Interface edits to a nanobody against a bacterial SRPBCC family protein

Target, an SRPBCC family protein: MLKVFVSSVIPAPADQVWAIVRDFNDMPSWHPIVTRSTIEGGKASDCIGCIRSLTLADGVKVREQLLSLSDYDYNFSYCILESGLDVENYVAKVEFTPVTDSDHTFGRWSVEFDTPPGKEQEMADIISRTVFQDGFDALKKHFQARD

Starting binder, a nanobody (VHH): QVQLVESGGGLVQAGDSLRLSCAASGRTVFTLADGWFRQALGKEREFVAVIILKDDETYYTDSVKGRFTISRDNAKNTVYLQMNSLKPEDTAVYYCARSLSDIGDISDFEGYVDYWGQGTQVTVSS

The two are predicted to dock like this:
């Protein structure tokens, strides 16, 4: 069982950051790795148990299921059901906490997963950088482009 | 380890065209950008072109705009550089480059490169 954790401070109020990230189906609008997302079966994107079918920029497909969502606590969790990636038992959580003295946001993105033997470091590095850190950096750019 | 392998280089006359190809020797996932750099004898390596995979936007150094076209085939995981109206000053070793990072500023692309090719020589005679 591998664990990956990335944190970042986003220069915007937590309710504004959450308003972008909370839509499970809207990942293409903010995350650089995702080009397309659809919710299977016509379910609402905030329905627990709904499945997003993602297409990544390089054509890789990923199916992810929403496990929990709290608008009060600014967090959600999800798992991978099926993907073109070398991961198994993948469960992740995204959460945001206000930084009260700056009115910025402390973001945390974590995951636990298994890989085939010998791919542990490669996959952990890619997830931490390309998925988690790049996602936070994209959110920072979004709010830095505002006055 | 993944290695990028260029092909399609060679010796041509000014005004000719060449098409460079770049493929990976192993599997890569999470590619966000593919690009080309070149290094002329005695000079520093310089940026030529990049394609951003999410939106297919392309960027070029000024000296090649309108003559060179970068493209990518996601199914083959291969990036191309079509070089038209070649000039002697285009003579260089051409390197393909692949990034798994989102590129904030195109001028910084070299710092985001995760995989480099070994290079292919392009020589343009007068």
């Amino acid at each position: 069982m591998l664990k990956v954790f990335v944190s970042s401070v986003i220069p915007a109020p937590a309710d504004q950051v959450w308003a972008i990230v909370r839509d499970f189906n809207d990942m293409p609008s903010w995350h650089p790795i995702v080009t397309r997302s659809t919710i299977e079966g016509g379910k609402a994107s905030d329905c627990i148990g709904c499945i997003r079918s993602l297409t990544l920029a390089d054509g890789v497909k990923v199916r992810e299921q929403l496990l929990s969502l709290s608008d009060y606590d600014y967090n959600f969790s999800y798992c991978i059901l099926e993907s073109g990636l070398d991961v198994e038992n993948y469960v992740a959580k995204v959460e945001f906490t206000p930084v009260t003295d700056s009115d910025h946001t402390f973001g945390r993105w974590s995951v636990e997963f298994d890989t085939p033997p010998g791919k542990e470091q490669e996959m952990a590095d890619i997830i931490s950088r390309t998925v988690f850190q790049d996602g936070f950096d994209a959110l920072k750019k979004h709010f830095q482009a505002r006055d | 380890q993944v290695q990028l392998v260029e092909s399609g280089g060679g010796l041509v006359q000014a005004g000719d065209s060449l098409r460079l190809s770049c493929a990976a020797s192993g599997r890569t996932v999470f590619t966000l950008a593919d690009g080309w750099f070149r290094q002329a004898l005695g000079k520093e390596r310089e940026f030529v072109a990049v394609i951003i995979l999410k939106d297919d936007e392309t960027y070029y150094t000024d000296s090649v705009k309108g003559r060179f076209t970068i493209s990518r085939d996601n199914a083959k995981n291969t990036v191309y550089l079509q070089m038209n109206s070649l000039k002697p000053e285009d003579t260089a070793v051409y390197y393909c480059a692949r990034s798994l990072s989102d590129i904030g500023d195109i001028s910084d692309f070299e710092g985001y490169v995760d995989y480099w090719g070994q290079g292919t020589q392009v020589t343009v005679s007068s």

Residues were numbered sequentially along each chain, not by an antibody scheme. All structures and binding outcomes were computed predictions, with no measurements behind them.

The site centred on a largely hydrophobic target patch formed by I33, L56, L85, I126, T130 and V131, against which F30 of the binder's CDR1 loop rested. Around it lay the target's acidic D58, D86 and D134 and its basic R129 and K141. The binder's CDR2 met the target loops bearing P32 and A57, while CDR3 ran along the helical stretch from I126 to K141. Each trial edited the best design so far, called the reference, and its edits were carried forward only if predicted binding improved.

Trial 1. F30->I + K54->L replaced the binder's ring on the hydrophobic patch and a lysine that hydrogen-bonded to the backbone of target P28 and H31. The edits were predicted to leave a much weaker binder. No reliable complex emerged, so new contacts could not be assigned. Isoleucine offers less surface than phenylalanine and a leucine side chain cannot donate hydrogen bonds, so either edit could have contributed.

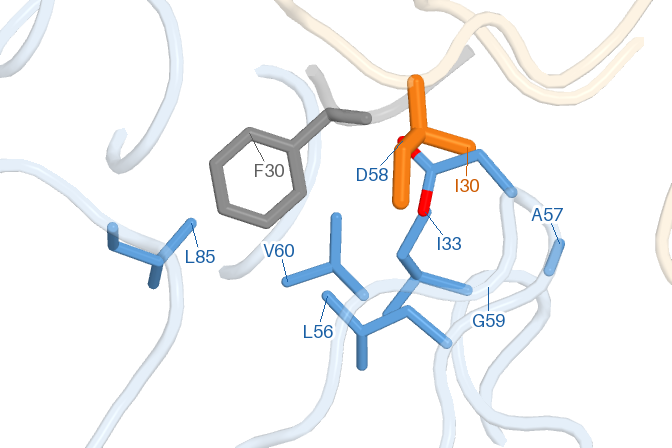
F30->I, overlaid on the reference pose near target I33, L56 and L85, with the old side chain gray, the new one orange and target residues blue. Dashes in these pictures mark polar contacts in a single prediction; some don't hold up in repeat predictions, and the text doesn't count them.

Trial 2. R27->K + T31->R altered an arginine that bonded to the target's G84 backbone and D86 carboxylate, and a threonine whose backbone bonded to target D58. Modelled in complex, the variant appeared to bind more weakly. Both hydrogen bonds survived, but the D86 salt bridge disappeared, and binder R31 lay against D58 while binder L53 lost that contact. These losses may have outweighed a new bond from binder R72 to the target's A57 backbone.

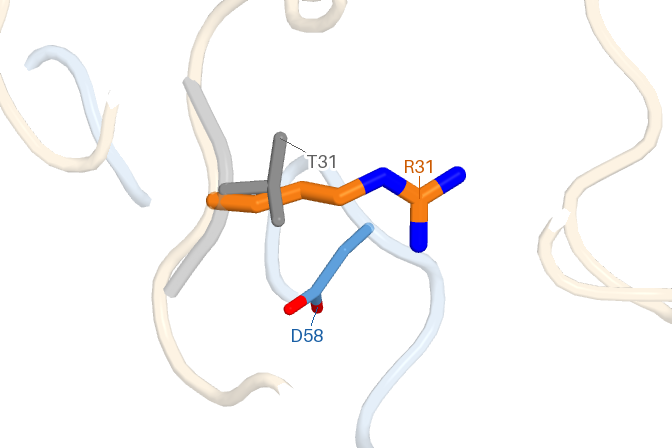
T31->R beside target D58.

Trial 3. L32->F + D102->E changed a leucine touching target I33 and an aspartate that engaged target P32, D134 and K141. Relative to the reference, predicted binding deteriorated sharply. The variant could not be placed with confidence. Both replacements were larger, making crowding a possible but unconfirmed cause.

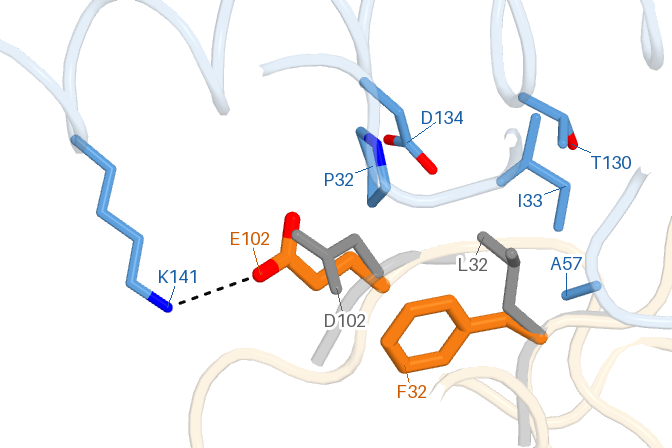
L32->F + D102->E among target P32, I33, D134 and K141.

Trial 4. R27->Y + F30->I removed the arginine paired with target D86 and the ring on the hydrophobic patch. The pair was expected to weaken the complex greatly. Its binding geometry remained uncertain, though giving up a charge pair along with hydrophobic surface offered a plausible explanation.

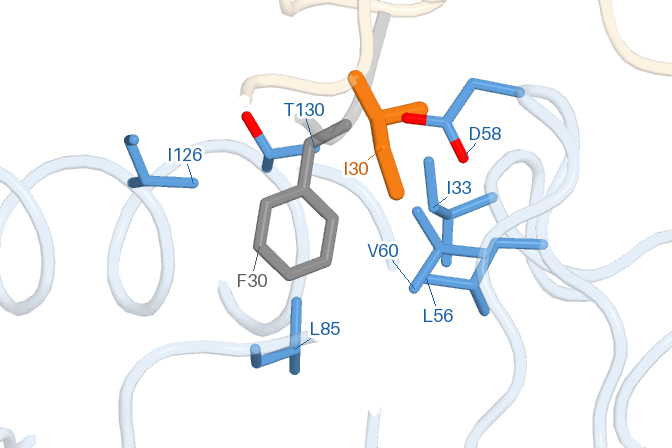
F30->I, overlaid on the reference pose near target I33, L85, I126 and T130.

Trial 5. F30->I + D114->G replaced the same ring and the aspartate that formed a salt bridge with target R129. The computed effect on binding was unfavorable. Binder I30 reached most of the patch but lost target V131 and the backbone bond to D58, and G114 made no lasting contact. Binder R27 and V29 also released target G84 and L85, respectively, suggesting that a loosened CDR1 added to the loss of the salt bridge.

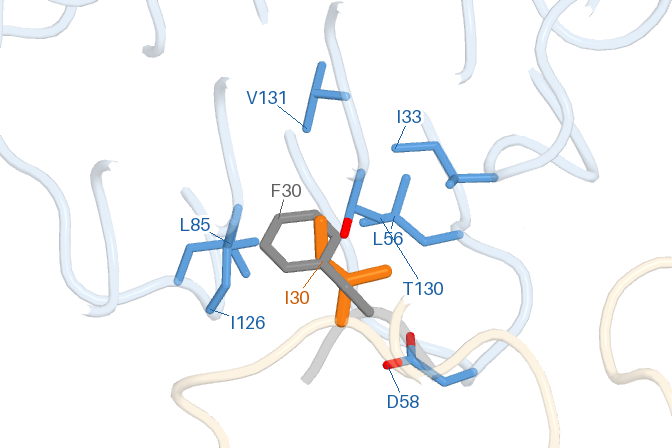
F30->I with target I33, L56, L85 and V131.

Trial 6. V29->A + S101->R changed a valine resting on target L85 and a serine that only grazed target R129 and D134. The edits were predicted to leave a stronger binder, which became the reference. Binder A29 made only slight contact, whereas R101 lay along R129 and D134 and formed a salt bridge with the latter. The longer, charged side chain probably helped, although neither edit was tested alone.

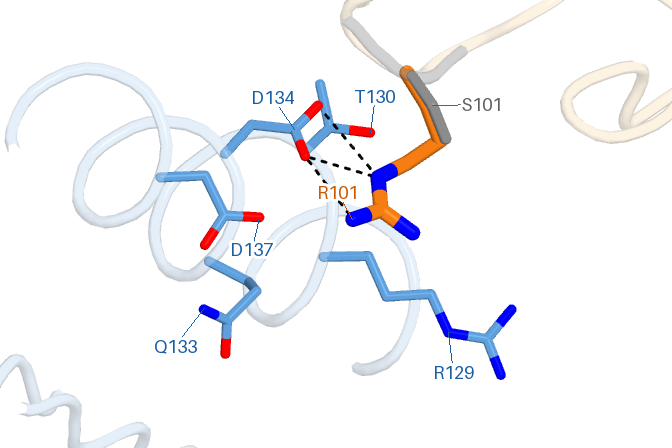
S101->R with target R129, Q133 and D134.

Trial 7. D55->Y + G104->W replaced an aspartate with no persistent target contact and a glycine that scarcely reached target K141. The modelled variant appeared to bind more strongly, and both edits entered the reference. Binder Y55 remained uninvolved, while W104 settled against target A138 and K141. Its broad ring may have repaid several losses: the contact of binder K54 with target T35, the bond from binder N74 to target A57, and the salt bridge from binder D102 to K141.

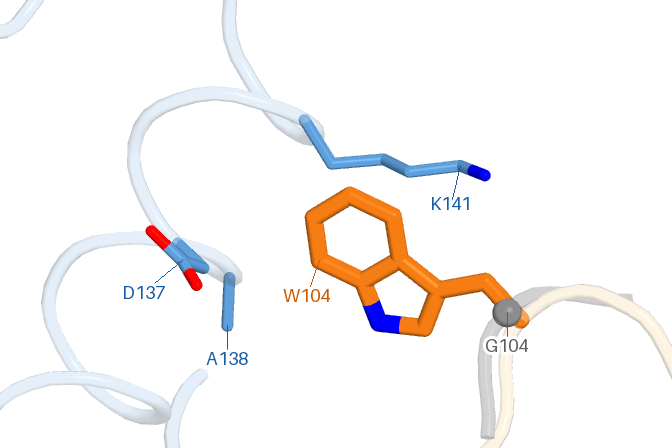
G104->W with target D137, A138 and K141.

Trial 8. D102->G + W104->R altered the aspartate that touched target P32 and bonded through its backbone to D134, along with the newly added tryptophan. Against the reference, predicted binding fell steeply. Binder G102 kept only the backbone bond, R104 merely brushed target D137 and K141, and binder R101 lost its hold on D134. Arginine probably suited the surface beside a lysine poorly, and glycine may have made CDR3 too flexible.

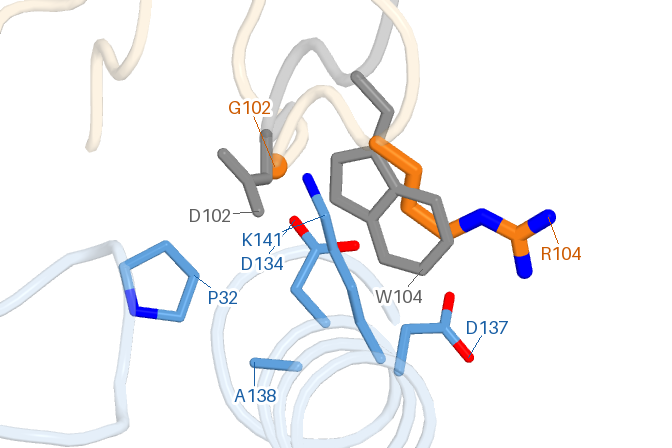
D102->G + W104->R with target P32, D134, A138 and K141.

Trial 9. R27->S + F30->I shortened the arginine that engaged target G84 and D86 and removed the ring from the hydrophobic patch. The edits were expected to weaken the complex. Binder S27 exchanged the arginine's contacts for a hydrogen bond to target K119, and I30 again missed target V131 and D58. The new bond apparently could not compensate.

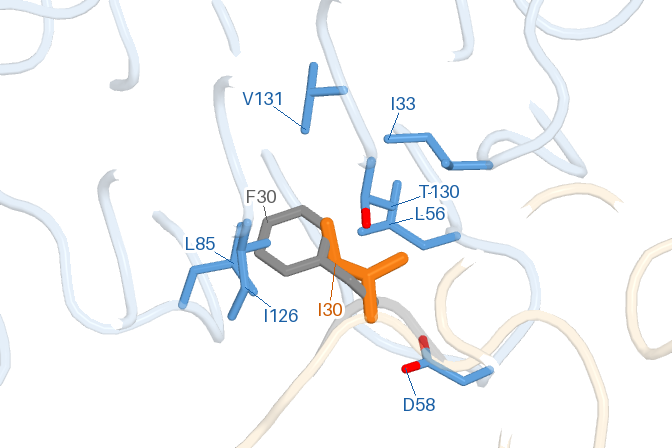
F30->I with target D58, L85, I126 and V131.

Trial 10. T31->K + L53->R put positive charges in place of the threonine bonded to target D58 and the leucine lying against target A57 and D58. The prediction was strongly unfavorable. No dependable pose was found to explain it, but a nearby target acid was seemingly not enough to make these long basic side chains fit.

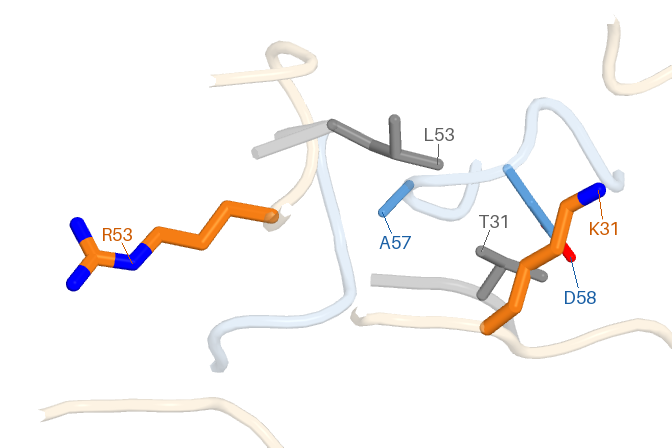
T31->K + L53->R beside target A57 and D58.

Trial 11. F30->L + Y115->I replaced the ring on the hydrophobic patch and a tyrosine in marginal contact with target E122. The edits were predicted to leave a far weaker binder. Binder L30 retained the ring's contacts except target V131, and binder L32 gained target P32, but binder R101 lost its packing and salt bridge with target D134. The size of the decline may therefore have reflected a disturbed CDR3 as well as a less covered patch.

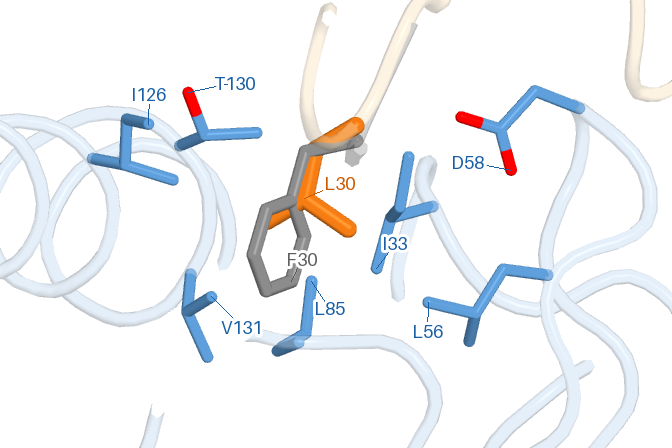
F30->L with target I33, L56, T130 and V131.

Trial 12. L53->I + R101->V changed the leucine against target A57 and D58 and the arginine paired with target D134. In the modelled complex, the variant appeared to bind much more weakly. Binder I53 held only A57, and V101 touched only target R129. Valine removed the close approach of like charges between R101 and R129, but that relief seemed small beside the lost salt bridge and D58 contact.

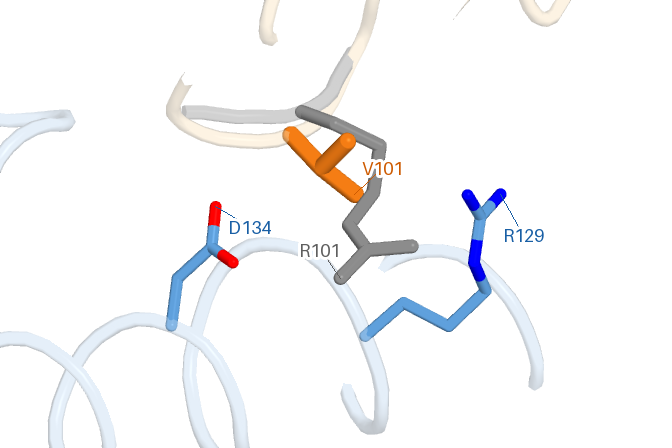
R101->V beside target R129 and D134.

Trial 13. F30->L + Y115->F replaced the ring on the patch and removed the hydroxyl from the tyrosine near target E122. Relative to the reference, computed binding declined. Binder L30 lost target L56, V131 and the bond to D58, and F115 had no stable contact. The R101 salt bridge survived, unlike in trial 11, hinting that an aromatic residue at binder position 115 helped support CDR3.

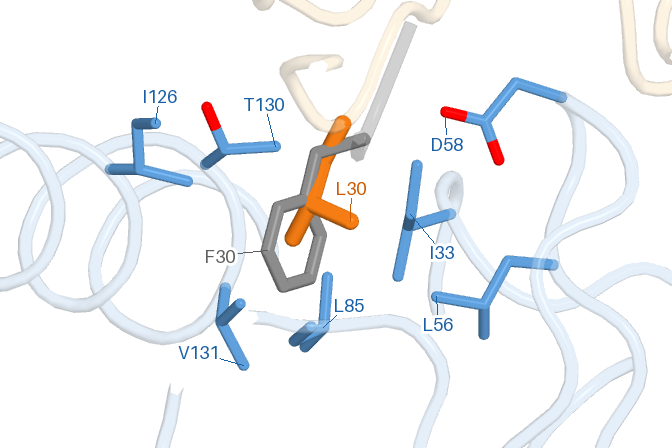
F30->L with target L56, D58, L85 and V131.

Trial 14. R27->T + A29->W replaced the arginine engaging target G84 and D86 and an alanine that lightly touched target D58, V60 and L85. The pair was expected to leave the complex about as strong, and was not kept. Binder T27 lost steady contact, while W29 spread over target L85, D86, K119 and M123. The added packing plausibly offset the lost polar interactions.

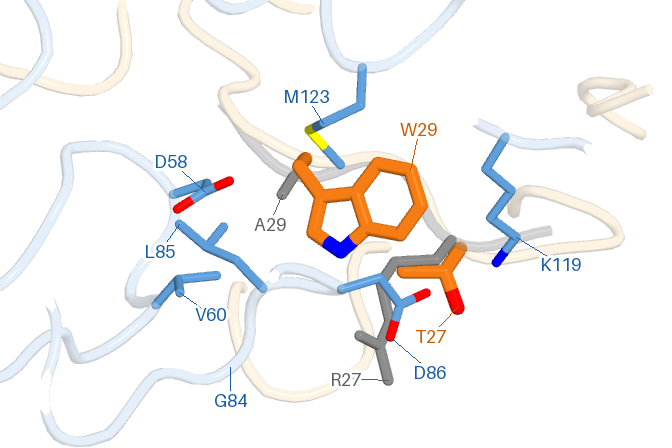
R27->T + A29->W with target L85, D86, K119 and M123.

Trial 15. F30->L + L32->I altered the ring on the patch and the leucine that shared target I33 with it. The predicted effect was unfavorable. Binder I32 added target P32 and T130, but L30 lost L56 and V131, and binder R101 no longer packed against target D134. As in the other variants whose contacts could be read, a smaller side chain at position 30 seemed unable to span the patch.

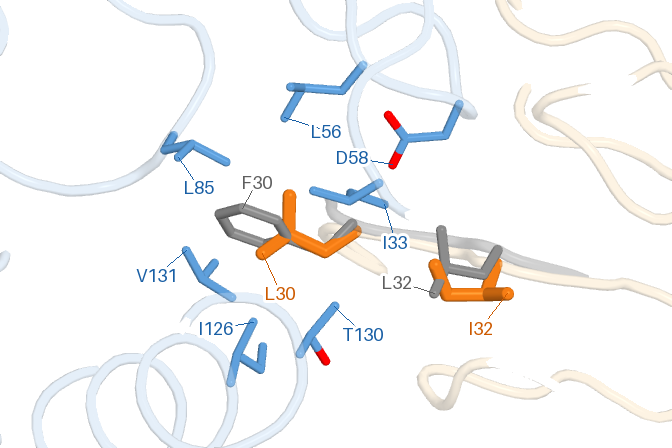
F30->L + L32->I with target I33, L56, T130 and V131.

Trial 16. T31->S + L32->A trimmed the threonine bonded to target D58 and the leucine touching target I33. The edits were predicted to leave a much weaker binder. No trustworthy arrangement of the complex resulted, so reduced packing on I33 and a less ordered CDR1 remained conjectures.

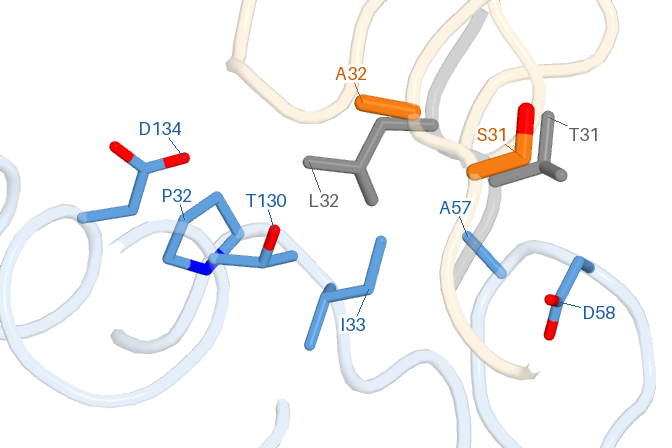
T31->S + L32->A with target P32, I33 and D58.

Trial 17. L32->F + K54->E enlarged the leucine on target I33 and reversed the charge of the lysine, which in this reference bonded to the backbone of target P28, H31 and V34. When modelled, the variant appeared to bind far more weakly. It could not be positioned reliably. Glutamate cannot donate hydrogen bonds to backbone carbonyls, and phenylalanine, shared with trial 3, may have been too bulky.

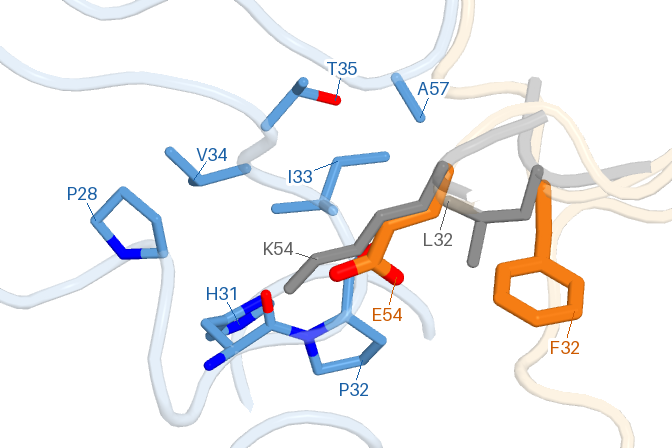
L32->F + K54->E, overlaid on the reference pose near target P28, H31, I33 and V34.

Trial 18. A29->G + L32->Q changed the alanine lying loosely by target D58, V60 and L85 and the leucine on target I33. Predicted binding improved over the reference, and both edits were kept. The backbone of binder G29 bonded to D58, while Q32 packed against target P32 and I33 and hydrogen-bonded to D134. Binder R27 traded its salt bridge with target D86 for one with E122 and touched I126, and binder F30 left target I33 and L56 while gaining M123. Glycine may have allowed CDR1 to resettle as glutamine reached a polar partner, but their contributions were not separated.

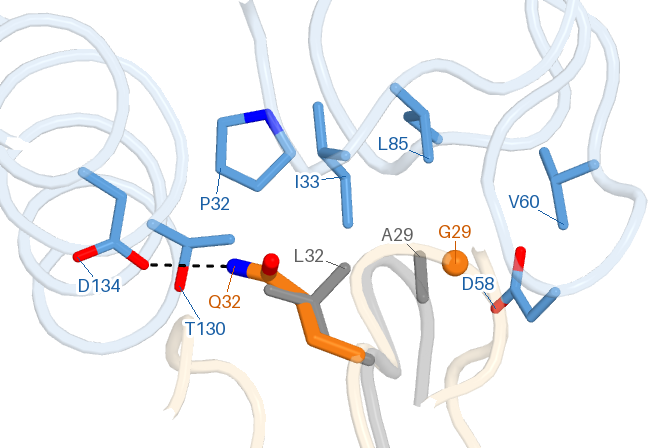
A29->G + L32->Q with target P32, I33, D58 and D134.

The design from trial 18 was the best overall and was predicted to bind far better than the starting nanobody, with a confidently modelled interface. Relative to the start, it carried V29->G + L32->Q + D55->Y + S101->R + G104->W.

Final binder: QVQLVESGGGLVQAGDSLRLSCAASGRTGFTQADGWFRQALGKEREFVAVIILKYDETYYTDSVKGRFTISRDNAKNTVYLQMNSLKPEDTAVYYCARSLRDIWDISDFEGYVDYWGQGTQVTVSS

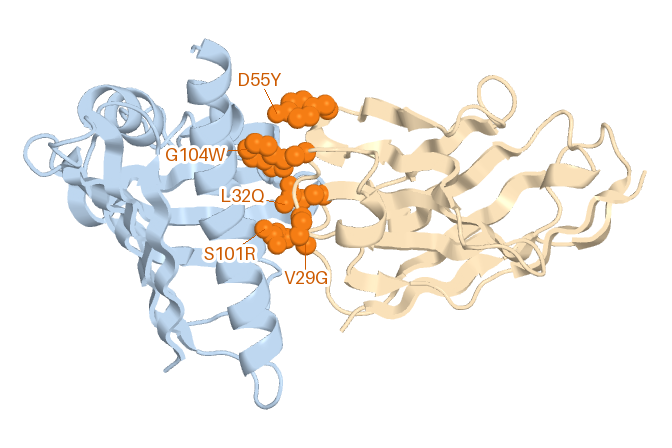
The whole final complex, with the target pale blue, the binder pale orange and side chains that differ from the start as orange spheres.

Because all edits came in pairs, the preferences of single positions were inferred. The predictions favored phenylalanine at binder position 30, covering target L85, M123, I126, T130 and V131. They also favored polar partners for target D134, namely arginine at binder position 101, glutamine at 32 and the backbone of D102, with a broad aromatic side chain at 104 against target K141. In CDR2, they favored retaining lysine at 54 as a donor to the target backbone and leucine at 53 against target A57 and D58. Binder R27 and D114 supplied outer salt bridges to target E122 and R129. Binder position 29 accepted very different sizes, with glycine in the best design, and Y55 had no evident role at the interface.

The predictions most consistently disfavored leucine or isoleucine at binder position 30. They also weighed against pairs of edits that put phenylalanine or alanine at 32, placed long basic side chains at 31 or 53, removed the lysine at 54, or stripped CDR3 of R101 or of D102 and W104. Overall, they favored an aromatic anchor on the hydrophobic patch, surrounded by side chains matched in reach and charge to the target's polar rim.